Researcher: The starting design is a nanobody against a Rho termination factor N-terminal domain-containing protein from Ruegeria, with both chains numbered sequentially.

Target: MGQKSIKILVTAAFSFEGAIRTPGQTLTVPEDLAKNLFERGRAELANGGEDVDKPLDEMTVAELRDLAKEYEIDGADKMKKPELIDAIEAAEDD

Starting design: QVQLVESGGGLVQAGGSLRLSCAASGSRLRYLDMGWYRQAPGKQRELVAAIIRPRTTIYADSVKGRFTLSRDNAKNTVYLQMNSLKPEDTAVYYCNVNSRGRYWGQGTQVTVSS

Modelled complex:
Amino acid sequence: MGQKSIKILVTAAFSFEGAIRTPGQTLTVPEDLAKNLFERGRAELANGGEDVDKPLDEMTVAELRDLAKEYEIDGADKMKKPELIDAIEAAEDD
Amino acid sequence: QVQLVESGGGLVQAGGSLRLSCAASGSRLRYLDMGWYRQAPGKQRELVAAIIRPRTTIYADSVKGRFTLSRDNAKNTVYLQMNSLKPEDTAVYYCNVNSRGRYWGQGTQVTVSS
């Protein structure tokens, strides 16, 4: 079983995969390593990326389906855009 | 632009509880990775608790079982419930939200007296 990966921002140097990672770099690491780095003050959560704040009605159907997967919404592959938006908004109420 | 307002800090005796709040505007917290960090004088800022999209919640080992992170999407607010507080928990606590950029609140002081 693979470990989940977390995108981190380096805040103090450490060695990973044969290279020294330096403050300001962003990389993706296994969750257990990320937790260790967070607790030791060597990394922090990275930003979400360019499109993370995009309004739902500006997202493509493909983007909405990907987001719906993150919420584990059943049947998202078969939903049209308005249905996807409604389902995602309903999941946000939780 | 994301704006964050922390509240709920203060002075409490060891063994007591506090609930920190971080109210956000300019973005929906539901879509975003967020974390509570703390920094004591002379120490590096460290992550205390985080929600990582889609549903991952992580806690520092030093607070696991004592602190609980939760989110109220209707109020666009995240909470850190801090129970069984220890003098070692004394720090400025910062809310961090990670949208296109990394956004920080002003910090709220938590002081735990023995």
């Amino acid at each position: 079983m693979g470990q989940k990966s977390i995108k981190i921002l380096v805040t103090a140097a450490f060695s990973f995969e044969g290279a020294i990672r330096t403050p300001g770099q962003t990389l993706t690491v296994p969750e257990d390593l990320a937790k260790n780095l967070f607790e030791r003050g060597r990394a922090e959560l990275a930003n979400g990326g360019e499109d993370v704040d995009k309004p739902l009605d500006e997202m493509t159907v493909a983007e909405l389906r990907d987001l719906a997967k993150e919420y584990e919404i059943d049947g998202a592959d078969k939903m049209k855009k308005p249905e996807l938006i409604d389902a995602i908004e309903a999941a946000e109420d939780d | 632009q994301v704006q964050l307002v922390e509240s709920g800090g203060g002075l409490v005796q060891a063994g007591g509880s506090l609930r920190l709040s971080c109210a956000a505007s300019g973005s929906r917290l539901r879509y975003l990775d967020m974390g509570w960090y703390r920094q004591a004088p002379g120490k590096q800022r460290e992550l205390v608790a985080a929600i990582i999209r889609p549903r991952t919640t992580i806690y520092a080992d030093s607070v696991k079982g004592r602190f609980t992170l939760s989110r109220d999407n209707a109020k666009n607010t995240v909470y850190l419930q801090m129970n069984s507080l220890k003098p070692e928990d004394t720090a400025v606590y910062y809310c961090n939200v990670n949208s296109r950029g990394r956004y920080w609140g002003q910090g709220t002081q938590v002081t735990v007296s023995s």

How does it sit?

Modeller: All structures and binding effects here are predictions, not laboratory measurements. CDR1 lies against target Val52, Leu67, Tyr71 and Glu92, while CDR2 reaches target Lys4, Ile6, Phe38 and Glu70. CDR3 and the framework follow the target's Glu44–Leu45 strand and the loop after it.

Researcher: Do p.Asp33Asn, p.Met34Val and p.Thr56Tyr together make the binder stick better?

Modeller: Yes, predicted binding improves, and this design becomes the incumbent. In CDR1, Asp33 only grazed target Leu45; neutral Asn33 packs there and hydrogen-bonds with target Ala46 and Asn47. Val34, like the methionine, hardly participates. In CDR2, Tyr56 trades threonine's hydrogen bond to target Lys4 for packing against it and a hydrogen bond to target Glu31. Either new fit could explain the gain.

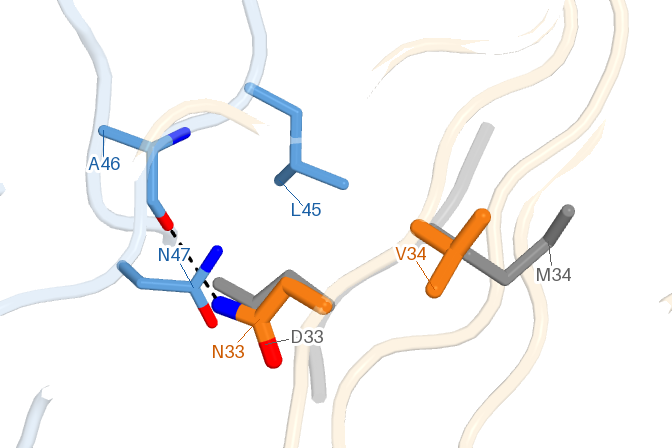
Edits p.Asp33Asn and p.Met34Val beside target Leu45, Ala46 and Asn47, with old side chains gray, new ones orange and target residues blue. The close-ups each come from a single predicted structure, whose polar contacts are dashed; the text goes by what most predictions agree on, which may be fewer bonds.

Researcher: Does the design with p.Leu32Tyr and p.Arg55Ser bind more tightly than the incumbent?

Modeller: No, less tightly in the prediction. Tyr32 keeps leucine's contact with target Asn47 but loses Val52, perhaps because a rigid ring fits less well. Ser55 gives up arginine's hydrogen bond to the backbone of target Ala91.

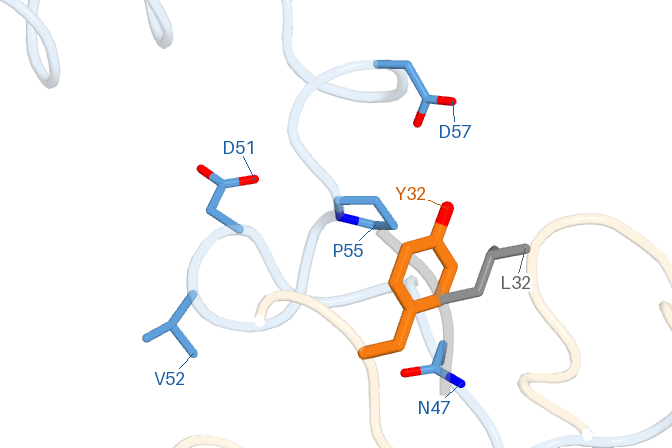
Edit p.Leu32Tyr near target Asn47 and Val52.

Researcher: Is binding lost with p.Val97Thr and p.Asn98Ile?

Modeller: Yes, predicted binding declines sharply, with no reliable pose. In CDR3, Val97 was peripheral, but Asn98 hydrogen-bonded with target Glu44, Leu45 and Asn47. Isoleucine's side chain cannot form such bonds, a plausible but unisolated cause.

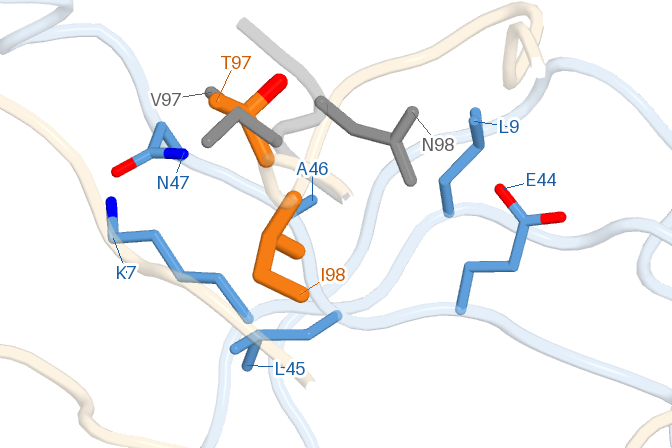
Edits p.Asn98Ile and p.Val97Thr laid onto the earlier pose, near target Glu44, Leu45 and Asn47.

Researcher: Do p.Arg53Leu and p.Pro54Lys improve the hold on the target?

Modeller: No, they make computed binding worse. In CDR2, Arg53 packed against target Leu67 and formed a salt bridge with Glu70, which uncharged leucine merely brushes. Pro54 rested on target Glu70 and Tyr71, whereas flexible lysine finds no lasting partner.

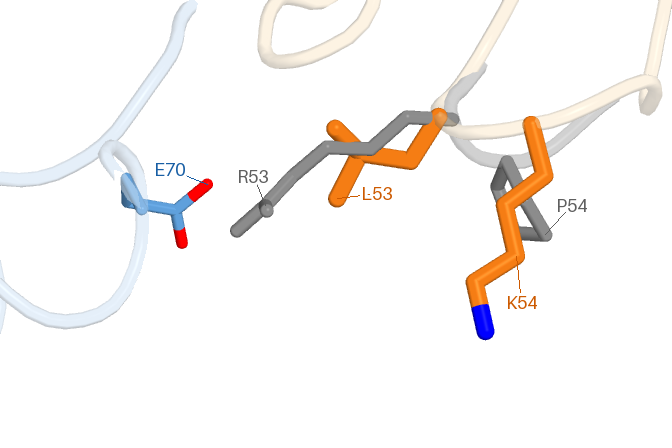
Edits p.Pro54Lys and p.Arg53Leu near target Glu70, with the old binder laid onto the new pose.

Researcher: Is binding tighter with p.Tyr31Ala and p.Leu32Asn?

Modeller: No, it is predicted to be looser. Alanine is too short to replace Tyr31's packing against target Val52 and Leu56. Asn32 hydrogen-bonds to target Asp53 but abandons leucine's packing, and neighbouring Asn33 loses contacts too. Covering this hydrophobic patch seems to matter.

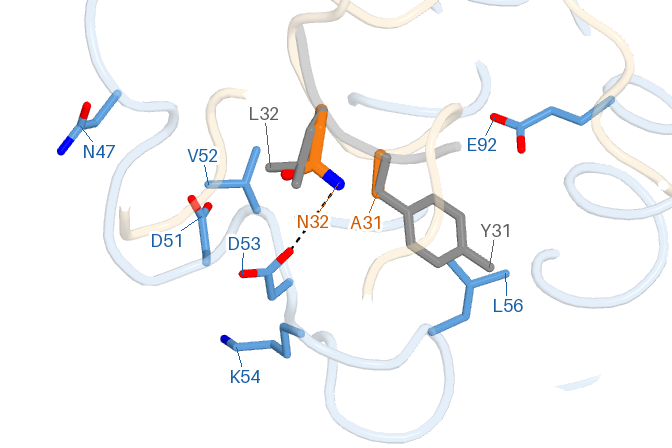
Edits p.Tyr31Ala and p.Leu32Asn near target Val52, Asp53 and Leu56.

Researcher: Do p.Gly35Arg and p.Ile51Thr cost any binding?

Modeller: Yes, predicted binding falls steeply, and placement becomes uncertain. Both original residues only skimmed target Leu45, so lost contacts don't explain it. Arginine might crowd the interface, or threonine might weaken the nanobody's core.

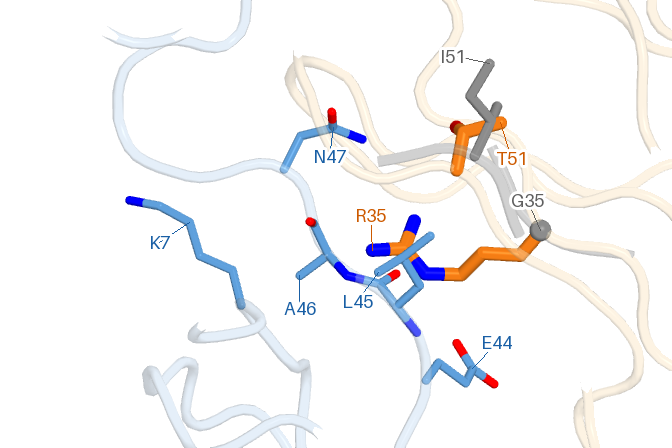
Edits p.Gly35Arg and p.Ile51Thr laid onto the earlier pose, near target Glu44, Leu45 and Ala46.

Researcher: Would p.Asn33Tyr with p.Arg102Leu make it stick better?

Modeller: No, modelled binding is far worse, without a trustworthy pose. Tyrosine may be too bulky for Asn33's place against target Leu45, Ala46 and Asn47. In CDR3, leucine also cannot keep Arg102's salt bridge to target Glu44, so the cause is unresolved.

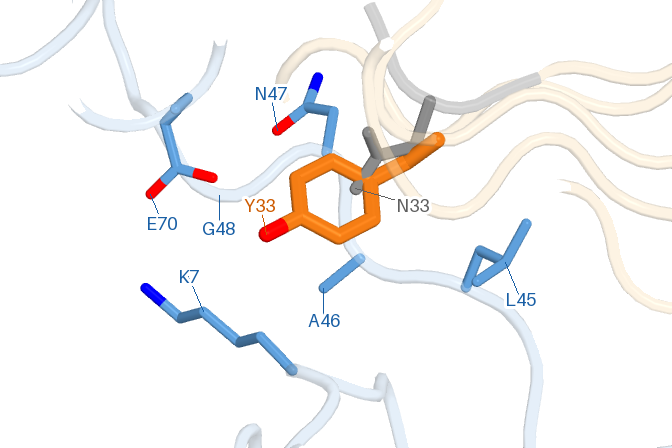
Edit p.Asn33Tyr beside target Leu45, Ala46 and Asn47.

Researcher: Does the p.Val34Lys and p.Ile58Ser design bind more tightly?

Modeller: No, much less tightly by prediction, and it has no dependable placement. Ile58 in CDR2 packed against target Glu31 and Phe38, which small, polar serine would cover poorly. Val34 had little target contact, but lysine may bury a charge within the nanobody.

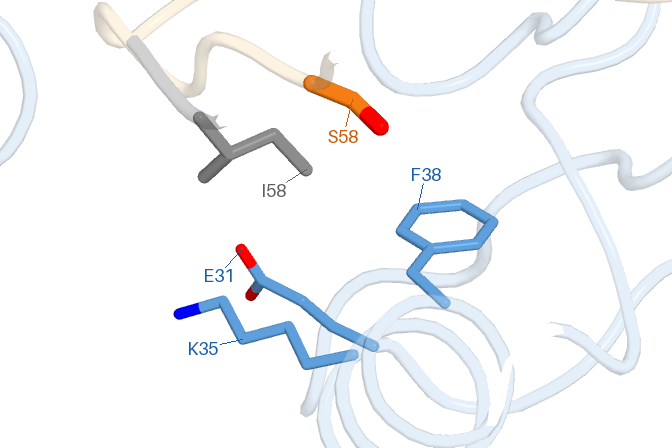
Edit p.Ile58Ser near target Glu31, Lys35 and Phe38.

Researcher: Is binding lost with p.Tyr31Arg and p.Arg55Asn?

Modeller: No, a large gain is predicted, making this the incumbent. Tyr31 packed against target Val52 and Leu56. Arg31 lies along target Leu56 and Leu67, hydrogen-bonds to Tyr71 and forms a salt bridge with Glu92. Binder Arg28 also pairs with target Glu92 and Asp93. Since Asn55 loses the bond to target Ala91, the likelier contributor is Arg31, whose greasy stem and positive tip suit this hydrophobic patch edged with acids.

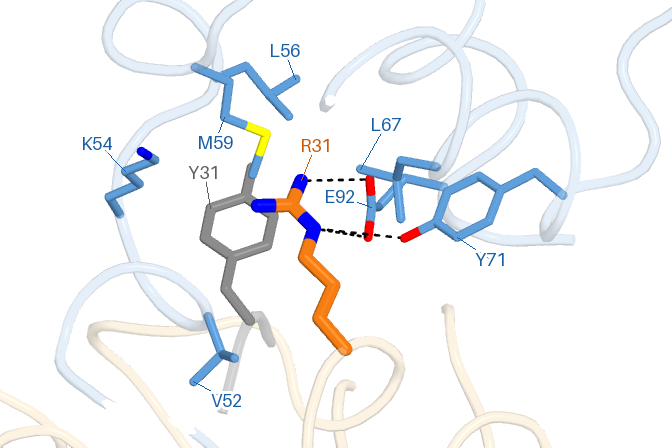
Edit p.Tyr31Arg among target Leu56, Leu67, Tyr71 and Glu92.

Researcher: Do p.Arg28His, p.Arg30Trp and p.Arg102Ala help it stick?

Modeller: No, predicted binding worsens. His28 exchanges salt bridges with target Glu92 and Asp93 for hydrogen bonding to Asp53. Trp30 packs on target Glu92 but loses arginine's backbone bonds there and at Ala91. Ala102 leaves target Leu9 and Glu44. Shedding so much positive charge may hurt against this acidic surface.

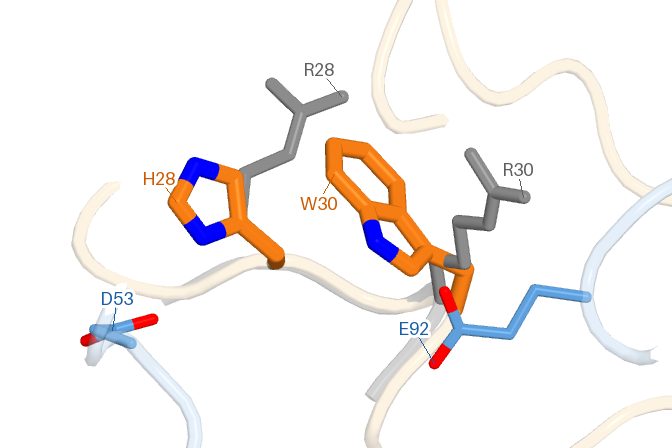
Edits p.Arg30Trp and p.Arg28His near target Asp53 and Glu92, with the old binder laid onto the new pose.

Researcher: Do p.Asn55Arg and p.Arg102Asn give tighter binding than the incumbent?

Modeller: Yes, tighter in the model, and both carry forward. Where Asn55 had no stable contact, the restored arginine reaches target Ala91 and the backbone of Asp93. Binder Arg30 takes over Arg28's salt bridge to target Glu92. Asn102 loses target Leu9 and the salt bridge to Glu44, so those contacts appear dispensable.

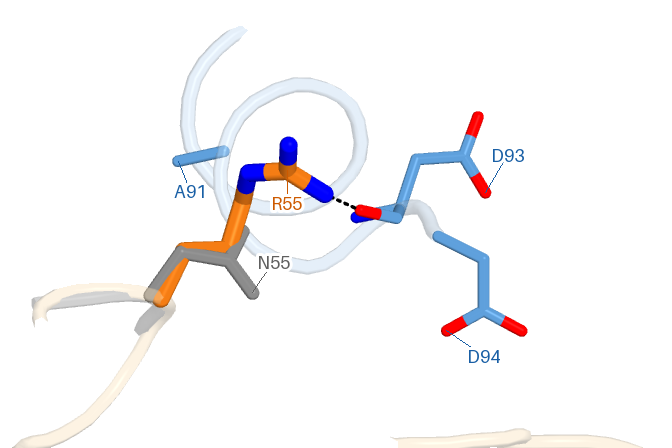
Edit p.Asn55Arg near target Ala91, Asp93 and Asp94, with the old binder laid onto the new pose.

Researcher: Does binding suffer with p.Ile52Val and p.Arg53Lys?

Modeller: Yes, it is expected to decline. Val52 in CDR2 keeps target Lys4 and Ile6 but falls short of Leu45. Arg53 bridged target Glu50 and Glu70, while lysine holds only Glu70 of that pair, perhaps because its charged tip is narrower. Framework bonds to target Glu92 and Asp94 also disappear.

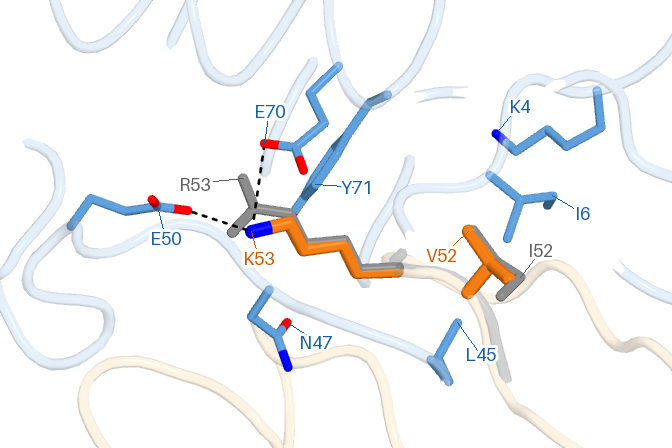
Edits p.Arg53Lys and p.Ile52Val near target Ile6, Leu45, Glu50 and Glu70.

Researcher: Does it stick better with p.Arg31Gln, p.Leu32Ser and p.Arg53Met?

Modeller: No, predicted binding is much worse, and no convincing pose emerges. The edits remove the charges paired with target Glu92, Glu50 and Glu70, along with leucine's cover for target Val52. Their shares cannot be separated.

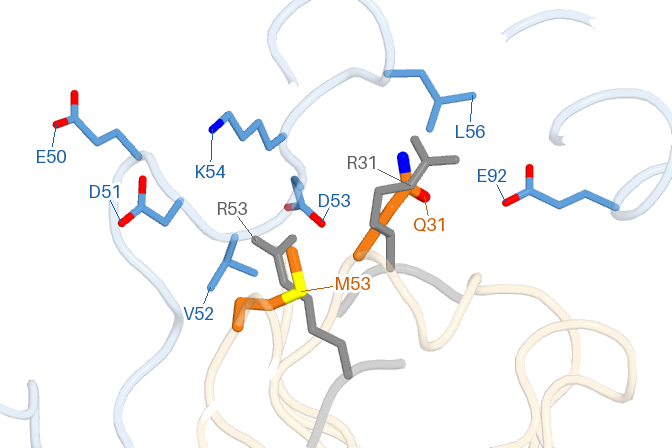
Edits p.Arg31Gln and p.Arg53Met near target Glu50, Val52 and Glu92.

Researcher: Is the p.Ser27Asn and p.Arg53Trp design a tighter binder?

Modeller: No, it is modelled as weaker. In CDR1, Asn27 touches target Asp53 without serine's hydrogen bond. Trp53 packs against target Leu67, Glu70 and Tyr71 and hydrogen-bonds to that tyrosine, but this apparently fails to replace arginine's salt bridges.

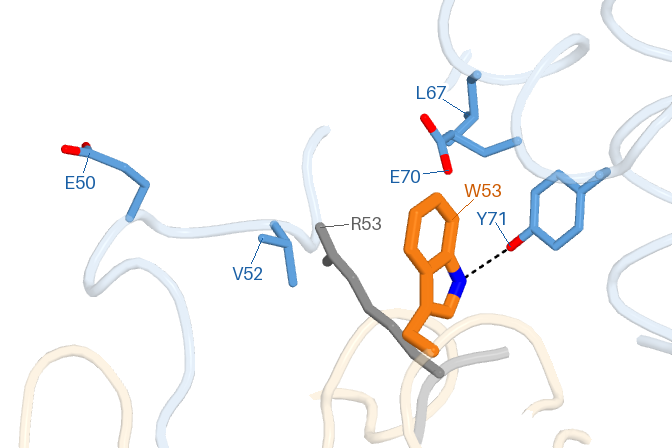
Edit p.Arg53Trp among target Glu50, Leu67, Glu70 and Tyr71.

Researcher: Is binding lost when p.Arg53Trp comes with p.Tyr56Trp?

Modeller: Yes, the computed decline is large. Trp53 makes the same exchange as before. Trp56 adds packing against target Ile6 but loses tyrosine's hydrogen bond to target Glu31. The steeper fall suggests tyrosine fits better there, though the two designs also differ at binder position 27.

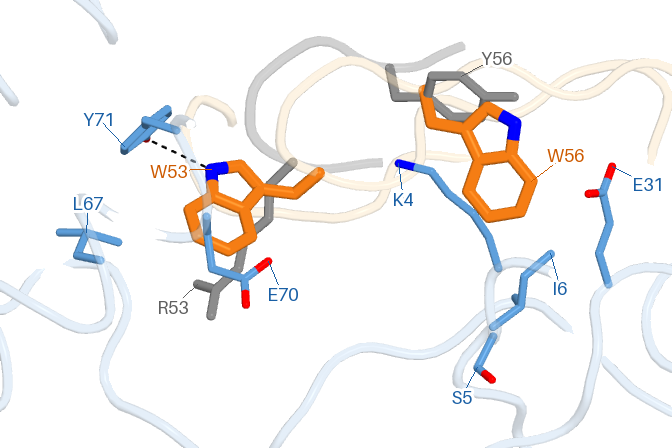
Edits p.Arg53Trp and p.Tyr56Trp near target Ile6, Glu31, Glu70 and Tyr71.

Researcher: Do p.Arg31Tyr, p.Asn33Gly and p.Tyr56Thr improve binding?

Modeller: No, predicted binding is far worse, with the pose left in doubt. Positions 31 and 56 revert, removing the side chains that bonded to target Glu92 and Glu31. Glycine has nothing to replace asparagine's fit against target Leu45 and Ala46. All three may contribute.

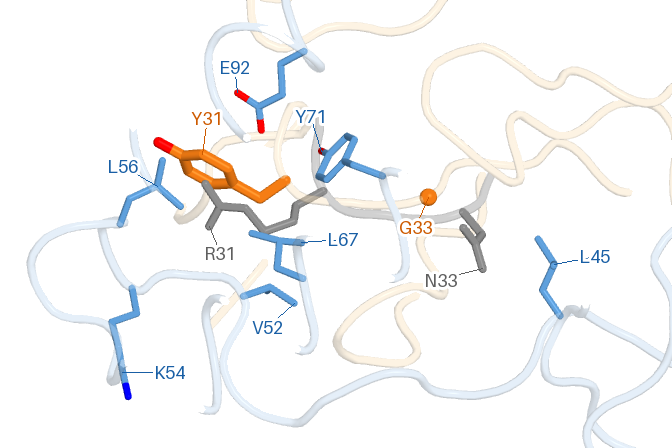
Edits p.Arg31Tyr and p.Asn33Gly near target Leu45, Leu56 and Glu92.

Researcher: Which design is best overall?

Modeller: The incumbent, carrying p.Tyr31Arg, p.Asp33Asn, p.Met34Val, p.Thr56Tyr and p.Arg102Asn. It is predicted to bind far better than the start, with a confidently modelled interface.

Final design: QVQLVESGGGLVQAGGSLRLSCAASGSRLRRLNVGWYRQAPGKQRELVAAIIRPRYTIYADSVKGRFTLSRDNAKNTVYLQMNSLKPEDTAVYYCNVNSRGNYWGQGTQVTVSS

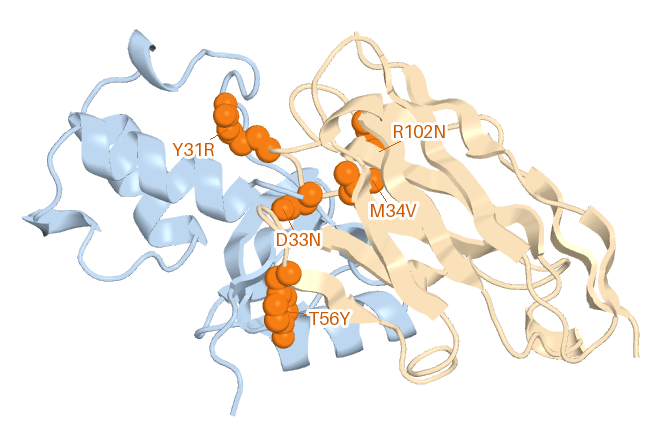
The final complex, with the target pale blue, the binder pale orange and side chains that differ from the start as orange spheres.

Researcher: What does this target want from a binder?

Modeller: The predictions favor long, positive side chains facing its acids: binder Arg31 at target Glu92, and binder Arg53 between target Glu50 and Glu70. Binder Arg30 and Arg55 support them near the target's C-terminus, whereas the charge at binder position 102 appears optional.

Along the target's Leu45–Asn47 stretch, they favor compact hydrogen-bonding residues, binder Asn33 and Asn98. Hydrophobic cover comes from binder Leu32 on target Val52, binder Ile52 on target Ile6 and Leu45, and binder Ile58 on target Phe38. Binder Pro54 rests on target Tyr71, and binder Tyr56 combines packing with a hydroxyl for target Glu31.

They disfavor replacing Arg53, even with lysine, shrinking those hydrophobic side chains, adding bulk at binder position 33, and introducing long charged residues at 34 or 35. Because the edits come in groups, each single-position preference remains an inference.